Interviewer: What is the target, and where does the antibody sit?

Designer: It is a DUF4873 domain-containing protein from Nocardiopsaceae, possibly just one domain of it. The antibody Fv covers several strands and nearby loops, where charged side chains mix with small nonpolar ones. Nothing here is measured: structures and outcomes are all computed.

Interviewer: The target sequence is: MSGFDDDEEEYRGEVALTPLGADGEPVAEPVAARCHVAGHFSPLTGDYRWSGRLSASPGVTAAYEDGVRTVLIRTPGGDEGVATLAGPDLWGGHPVSGVGTPPYPVPRIDLGDLLD

The starting Fv, numbered sequentially along each chain, is: VH: EVQLVESGGGLVQPGGSLRLSCAASGFTFRGFSMNWVRQAPGKGLEWVGEIYARVLGFTTHYAESVKGRFTISRDDSKNSLYLQMNSLKTEDTAVYYCARLTTYIYTRSGGEDAKGPWGQGTTVTVSS VL: DIVMTQTPLSLSVTPGQPASISCKSSQSLTEGEDFLFLNWVLQKPGQSPQRLIYEITKRDSGVPDRFSGSGSGTDFTLKISRVEAEDVGVYYCMQDLEGPTFGQGTKLEIK

Folding the sequences together gives this model.
Amino acid sequence: MSGFDDDEEEYRGEVALTPLGADGEPVAEPVAARCHVAGHFSPLTGDYRWSGRLSASPGVTAAYEDGVRTVLIRTPGGDEGVATLAGPDLWGGHPVSGVGTPPYPVPRIDLGDLLD
Amino acid sequence: EVQLVESGGGLVQPGGSLRLSCAASGFTFRGFSMNWVRQAPGKGLEWVGEIYARVLGFTTHYAESVKGRFTISRDDSKNSLYLQMNSLKTEDTAVYYCARLTTYIYTRSGGEDAKGPWGQGTTVTVSS
Amino acid sequence: DIVMTQTPLSLSVTPGQPASISCKSSQSLTEGEDFLFLNWVLQKPGQSPQRLIYEITKRDSGVPDRFSGSGSGTDFTLKISRVEAEDVGVYYCMQDLEGPTFGQGTKLEIK
């Protein structure tokens, strides 16, 4: 219950999702979705790890059924992150996870909000 | 500080047109979907329509009561939201608000982006 | 459209007493704990509306802790533990799942 958990960053809101192919290239037009993701920097591995969930969306589920397993998530602020797209859960939403750049600002020595 | 300020209201005859503006400040306007909401005298709040942020393609949606007559647009370079109202009817008489209705949270603490600001409103009266 | 139905439409309360407002939606506004699309909006006399509660239970900045929201699925409640004179106004529930819509409003008056 220390202040360490207060360092976790998150985004909840609207996103643009671009389905990606196995080669990382777009395979369909972006779709709108609601997203909740959060993450933390792992000192052990030296990278940022993030995960969360897309709200139920027929367009996202259709892409998943067509074989899409990777998506580009873009938030309104312009940040982007590449995520693995899992199949629908009991609520019809889709878990997502990523390593590296998340689709939201994170603290570092040159984080835009802190340096702007 | 976050502000939304509507303008352009006034008295107009049925069948007429009016264009409302909403000036935004204190937040990154281009990043948010925006809404118009109206309130007829003595009545409750009625959603009029929305326009999505640029990242979402500026998609618009409208309440059935205004579809085909009202058009929402935005100019992100001027931090401005617009409502073009054509073929006005007496039942369009209302105070019109611009608002950010969709919840956005960028931090665990729920910073300013979760606030959902509303403007002060501008009055449109449609009367002969 | 998601229809939002509030009860009661009017409430007259003695200062210091509790108040409770119910909101029902025509479809679920919750997906587990991750997506909670129900908000409460207050319009005080002569003022523009302002959001009071978002994500069912979370108070906006500056909202007193005597206000609490609860519910899940299609049934939601706003409670005021002890009504004060400054609480007068019209309370609306609002969904932000798709094409936001509002309840009819509940007018709170001091008796």

With light-chain F35L, does the antibody hold on as well as before?

Designer: No, its predicted hold is far weaker. Light-chain Phe35, in CDR-L1, lies against target Arg34, Cys35, His36, Arg53, Leu54 and Ser55. Leucine yields no reliable pose, suggesting that this patch needs more than hydrophobicity.

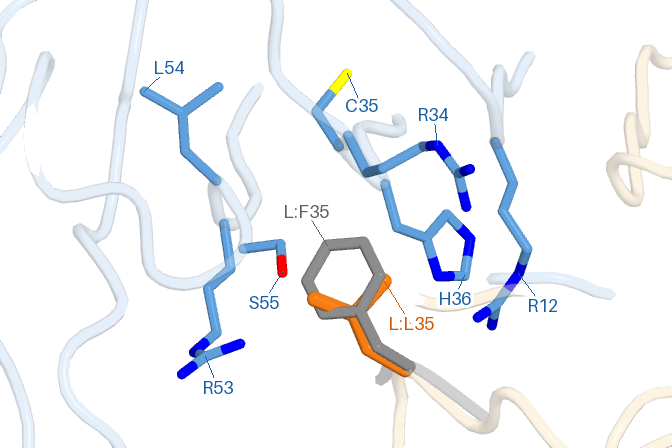
Light-chain F35L, old side chain gray and new orange, with target residues including Arg34, His36 and Arg53 in blue. These views use one predicted model apiece and draw its polar contacts as dashes; a bond that most other predictions lack is treated as absent in the text.

Interviewer: Up, down or flat: what does light-chain F35N do to binding?

Designer: Sharply down, in the prediction, with no dependable placement. A small polar amide probably cannot replace the ring's broad packing surface.

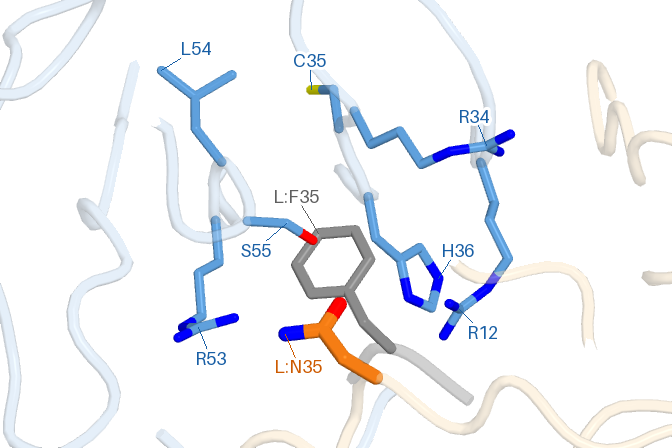
Light-chain F35N beside target Arg34, His36 and Arg53.

Interviewer: Does heavy-chain Y106G improve affinity?

Designer: No, predicted affinity drops steeply. This CDR-H3 tyrosine rests against target Tyr11 and Pro105 and hydrogen-bonds to the Gly77 backbone. The variant's pose is uncertain, but glycine removes that side chain and may also loosen the loop.

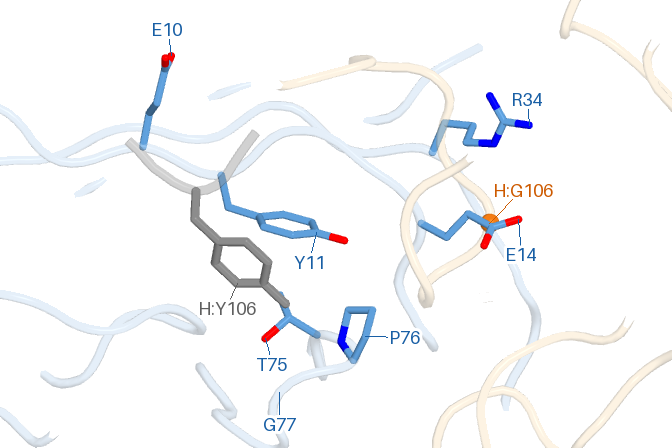
Heavy-chain Y106G, laid onto the earlier pose, near target Tyr11, Pro76 and Gly77.

Interviewer: Does the light-chain F35I variant keep its grip?

Designer: No, the modelled grip is much poorer, and no clear pose emerges. Branched isoleucine presumably fits badly where the flat ring meets target His36 and Arg53.

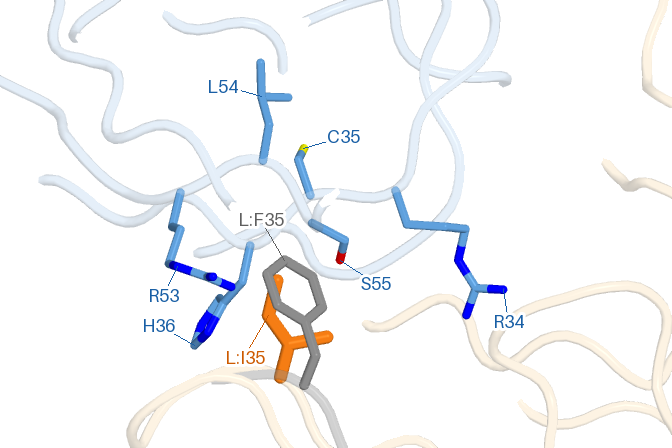
Light-chain F35I with target Arg34 to His36 and Arg53 to Ser55.

Interviewer: Up, down or flat for heavy-chain Y106F?

Designer: Flat, as computed. The hydrogen bond to target Gly77 goes, but the ring still meets Tyr11 and Pro105 and adds Pro76. Set beside the glycine result, this suggests the ring matters more than its hydroxyl. Tyrosine stays.

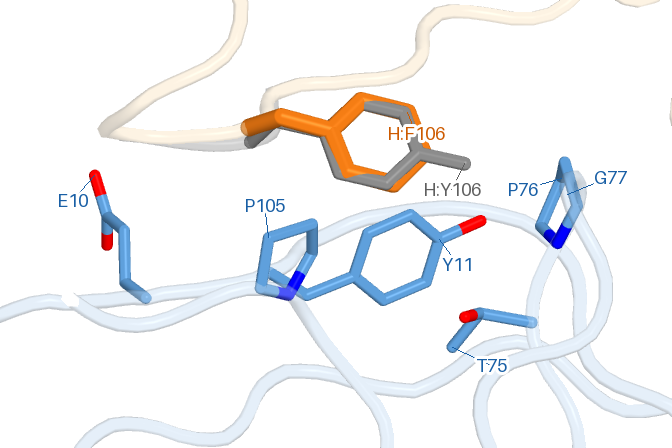
Heavy-chain Y106F among target Tyr11, Pro76, Gly77 and Pro105.

Interviewer: Is affinity higher with light-chain E31P?

Designer: No, it is predicted to be far lower. This CDR-L1 glutamate forms a salt bridge with target Arg53, contacts Ser55, Ala56 and Trp91, and hydrogen-bonds to the Ala56 backbone. Proline leaves the placement unresolved, perhaps because it removes the charge and constrains the loop.

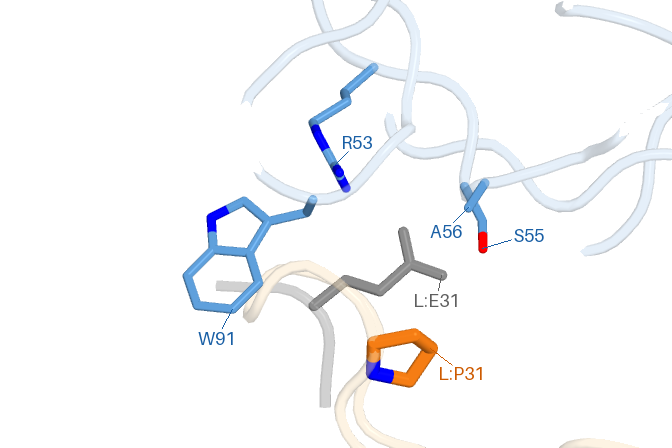
Light-chain E31P, laid onto the earlier pose, with target Arg53, Ser55, Ala56 and Trp91.

Interviewer: Does the heavy-chain R108E variant still hold on?

Designer: Yes, about as well, by prediction. The CDR-H3 arginine has no steady partner at this step, whereas glutamate touches target Pro105. Elsewhere, light-chain Asp34 gains a hydrogen bond to target Arg12, and heavy-chain Tyr104 leaves target Pro76. The starting design remains the running best.

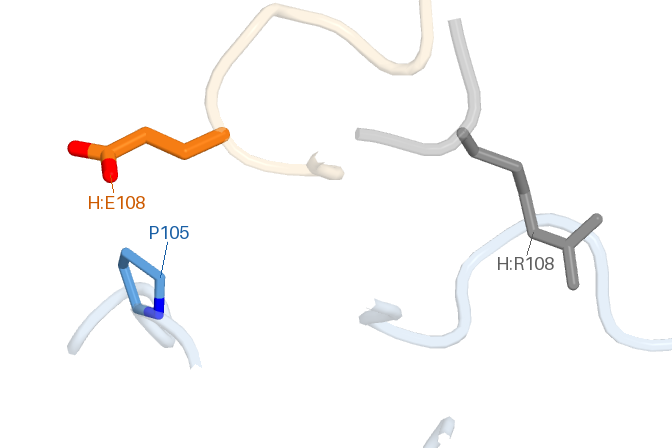
Heavy-chain R108E near target Pro105, with the old binder laid onto the new pose.

Interviewer: Which way does binding go with heavy-chain G57R?

Designer: Up, by a large predicted margin. Glycine at this CDR-H2 position makes no lasting contact, while arginine reaches target Glu29 to form a salt bridge, a likely source of the gain. Packing shifts too: heavy-chain Phe32 meets target Pro76 and heavy-chain Tyr52 meets target Ala32, while heavy-chain Leu56 and Thr102 leave target Glu14. This becomes the running best.

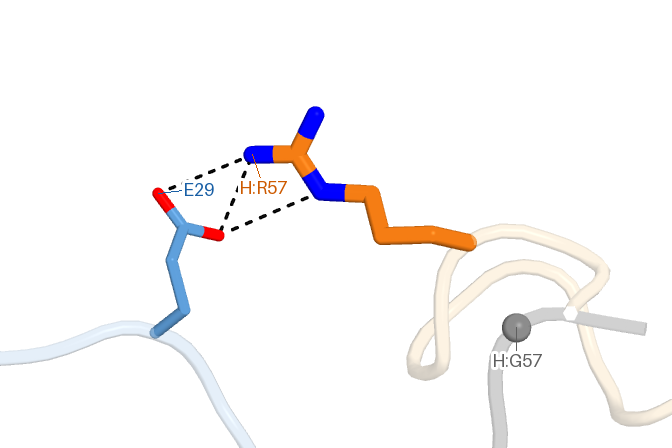
Heavy-chain G57R with target Glu29.

Interviewer: On that background, does light-chain F35M improve affinity?

Designer: No, computed affinity drops. Methionine keeps the ring's contacts with target Cys35, Arg53, Leu54 and Ser55 but misses Arg34 and His36. Light-chain Asp34 also loses a salt bridge to target Arg53. A flexible side chain seems to fill only part of the ring's space.

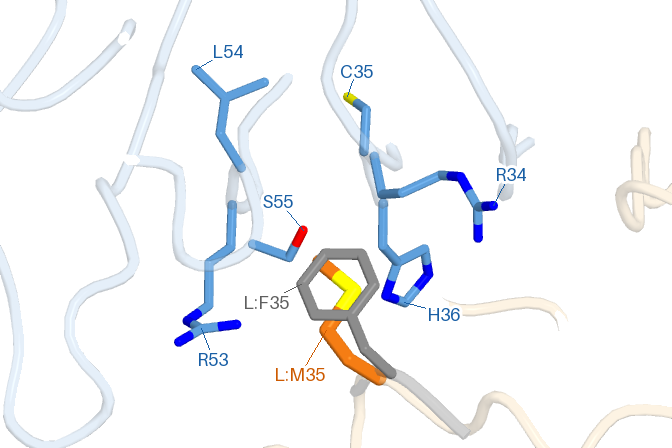
Light-chain F35M beside target Arg34 to His36 and Arg53 to Ser55.

Interviewer: Does the light-chain F37E variant hold on as well as the running best?

Designer: No, it is expected to hold far less well. This CDR-L1 phenylalanine leans on target Arg34. Glutamate could in principle pair with arginine, yet no trustworthy pose results, so the ring's packing is probably worth more than an opposite charge.

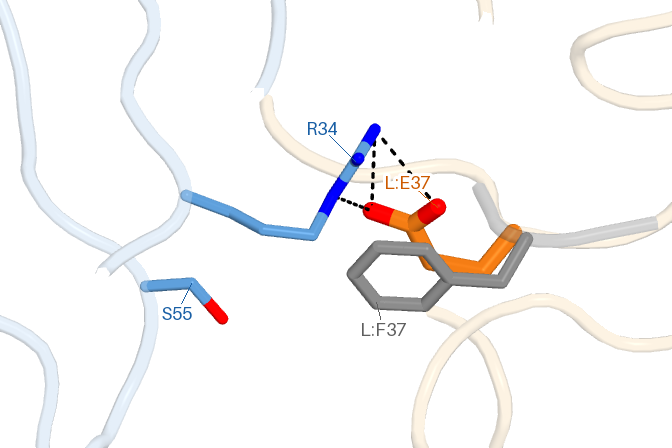
Light-chain F37E near target Arg34 and Ser55.

Interviewer: Up, down or flat for light-chain F35T?

Designer: Far down, in the model, and without a settled pose. Threonine is likely too short to span the target patch from Arg34 across to Ser55 as phenylalanine does.

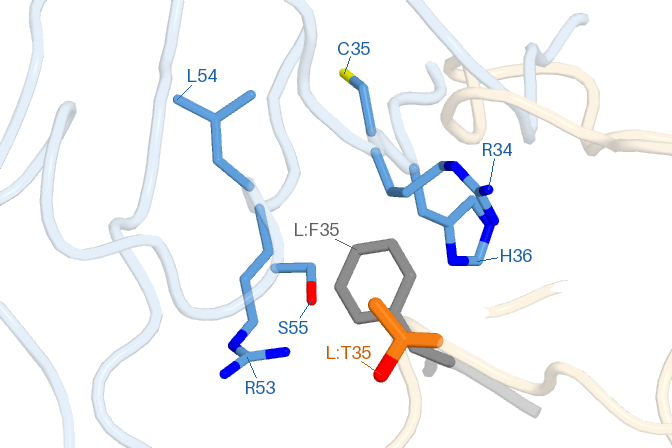
Light-chain F35T, laid onto the earlier pose, with target Arg34, His36, Arg53 and Ser55.

Interviewer: Does heavy-chain L56G raise affinity?

Designer: No, predicted affinity falls greatly. This CDR-H2 leucine covers a nonpolar patch of target Ala16, Pro30, Val31 and Ala32, while glycine only grazes Ala32. Lost hydrophobic packing is the likely cause, although heavy-chain Tyr106 and Thr107 also lose hydrogen bonds to target Thr75 and Glu10, respectively.

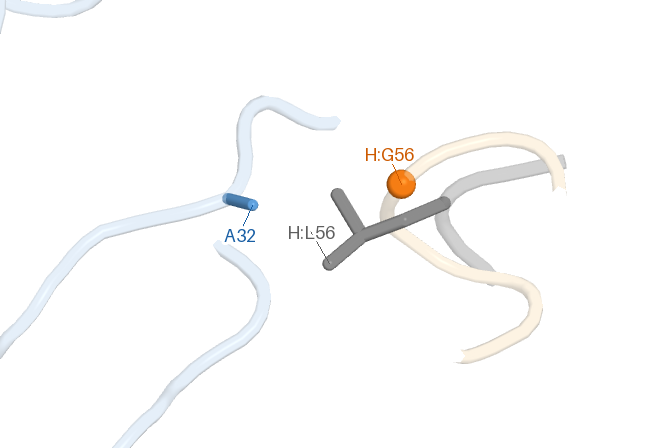
Heavy-chain L56G near target Ala32, with the old binder laid onto the new pose.

Interviewer: Is the hold maintained with heavy-chain R57D?

Designer: No, the modelled hold weakens. The salt bridge to target Glu29 disappears, and aspartate finds no stable partner. That fits a preference for a long, positive side chain facing this acid.

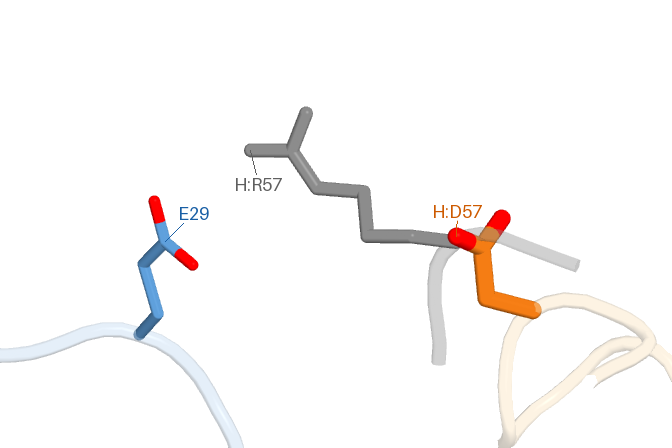
Heavy-chain R57D with target Glu29.

Interviewer: Up, down or flat for heavy-chain I105V?

Designer: Up, as predicted. Both residues at this CDR-H3 position lie against target Arg12 and share a backbone-to-backbone hydrogen bond with it, so the contacts do not explain the gain. The change joins G57R in the running best.

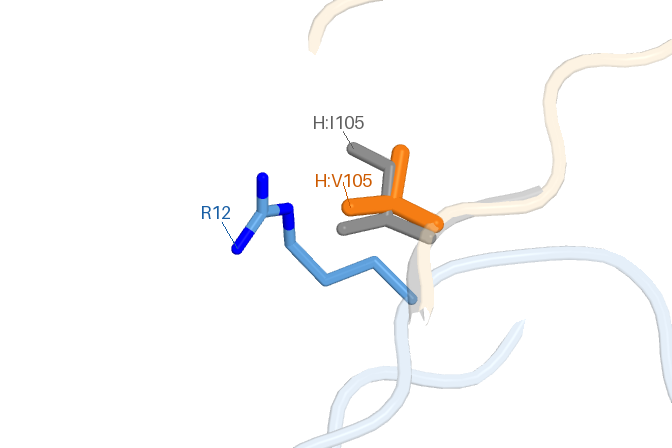
Heavy-chain I105V beside target Arg12.

Interviewer: Does affinity improve with heavy-chain S33D?

Designer: No, computed affinity plunges. This CDR-H1 serine hydrogen-bonds to target Glu14. The variant cannot be placed with confidence, plausibly because aspartate would set one negative charge against another.

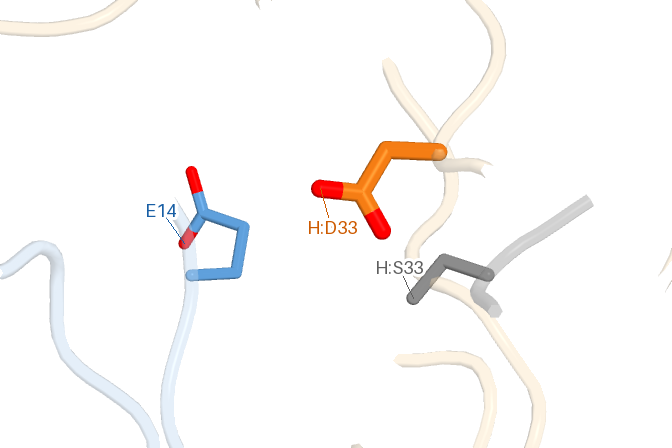
Heavy-chain S33D with target Glu14.

Interviewer: Does the heavy-chain G31D variant hold on as well as before?

Designer: No, far less well, by prediction. This CDR-H1 glycine only brushes target Pro76. Aspartate touches it more fully, but heavy-chain Phe32 loses that proline and the CDR-H2 contacts rearrange. The added side chain may disturb its neighbours' fit.

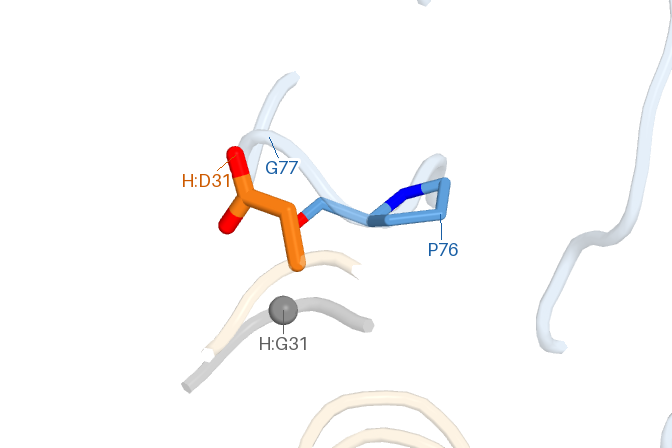
Heavy-chain G31D near target Pro76 and Gly77.

Interviewer: Which way does heavy-chain Y52E move binding?

Designer: Steeply down, in the prediction. This CDR-H2 tyrosine sits against target Ala32, whereas glutamate makes no persistent contact. Heavy-chain Leu56 also slips off target Pro30 and Val31, and heavy-chain Glu50 comes close to target Glu14. Lost packing and charge repulsion may both contribute.

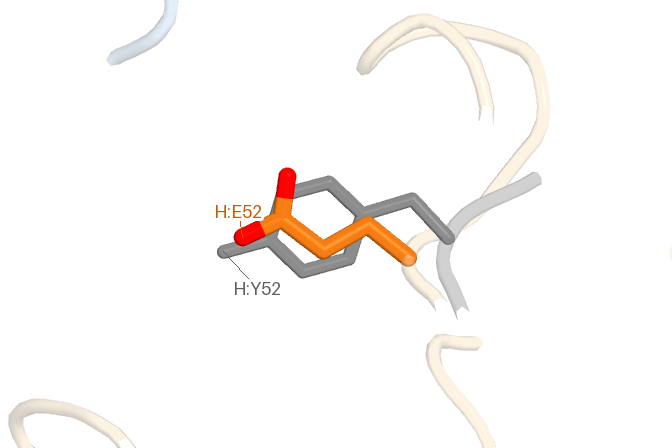
Heavy-chain Y52E, with the old binder laid onto the new pose and no target residue near enough to draw.

Interviewer: Which design is best overall?

Designer: The one carrying heavy-chain G57R and I105V. It is predicted to bind far better than the start, with a confidently modelled interface.

Its sequence is: VH: EVQLVESGGGLVQPGGSLRLSCAASGFTFRGFSMNWVRQAPGKGLEWVGEIYARVLRFTTHYAESVKGRFTISRDDSKNSLYLQMNSLKTEDTAVYYCARLTTYVYTRSGGEDAKGPWGQGTTVTVSS VL: DIVMTQTPLSLSVTPGQPASISCKSSQSLTEGEDFLFLNWVLQKPGQSPQRLIYEITKRDSGVPDRFSGSGSGTDFTLKISRVEAEDVGVYYCMQDLEGPTFGQGTKLEIK

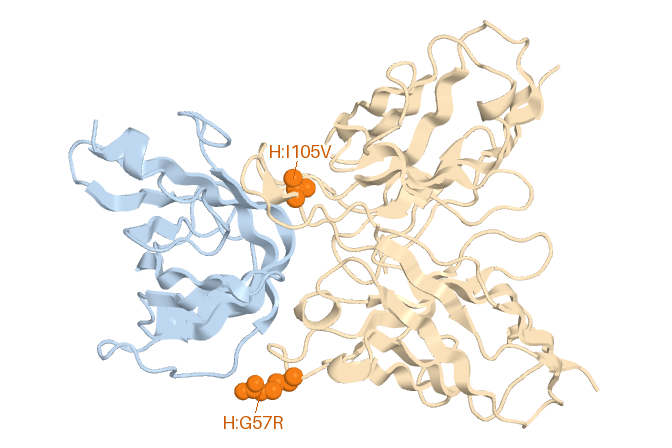
The final complex, target pale blue and binder pale orange, with the side chains changed by heavy-chain G57R and I105V as orange spheres.

Interviewer: What does this target want from a binder?

Designer: On the light chain, the predictions favor aromatic rings at 35, across the patch around target His36 and Arg53, and at 37, against target Arg34. They also favor keeping light-chain Glu31 opposite target Arg53.

On the heavy chain, they favor arginine at 57 for target Glu29, and Tyr52 and Leu56 for the nonpolar surface around target Ala32. Heavy-chain position 33 suits a small hydrogen-bonding side chain facing target Glu14, 105 prefers valine to isoleucine, and 106 accepts either tyrosine or phenylalanine.

They disfavor nonaromatic replacements at light-chain 35, proline at light-chain 31, and glycine at heavy-chain 56 or 106. They also argue against acids at light-chain 37 and at heavy-chain 31, 33, 52 and 57, on the side of the interface where the target already carries Glu14 and Glu29.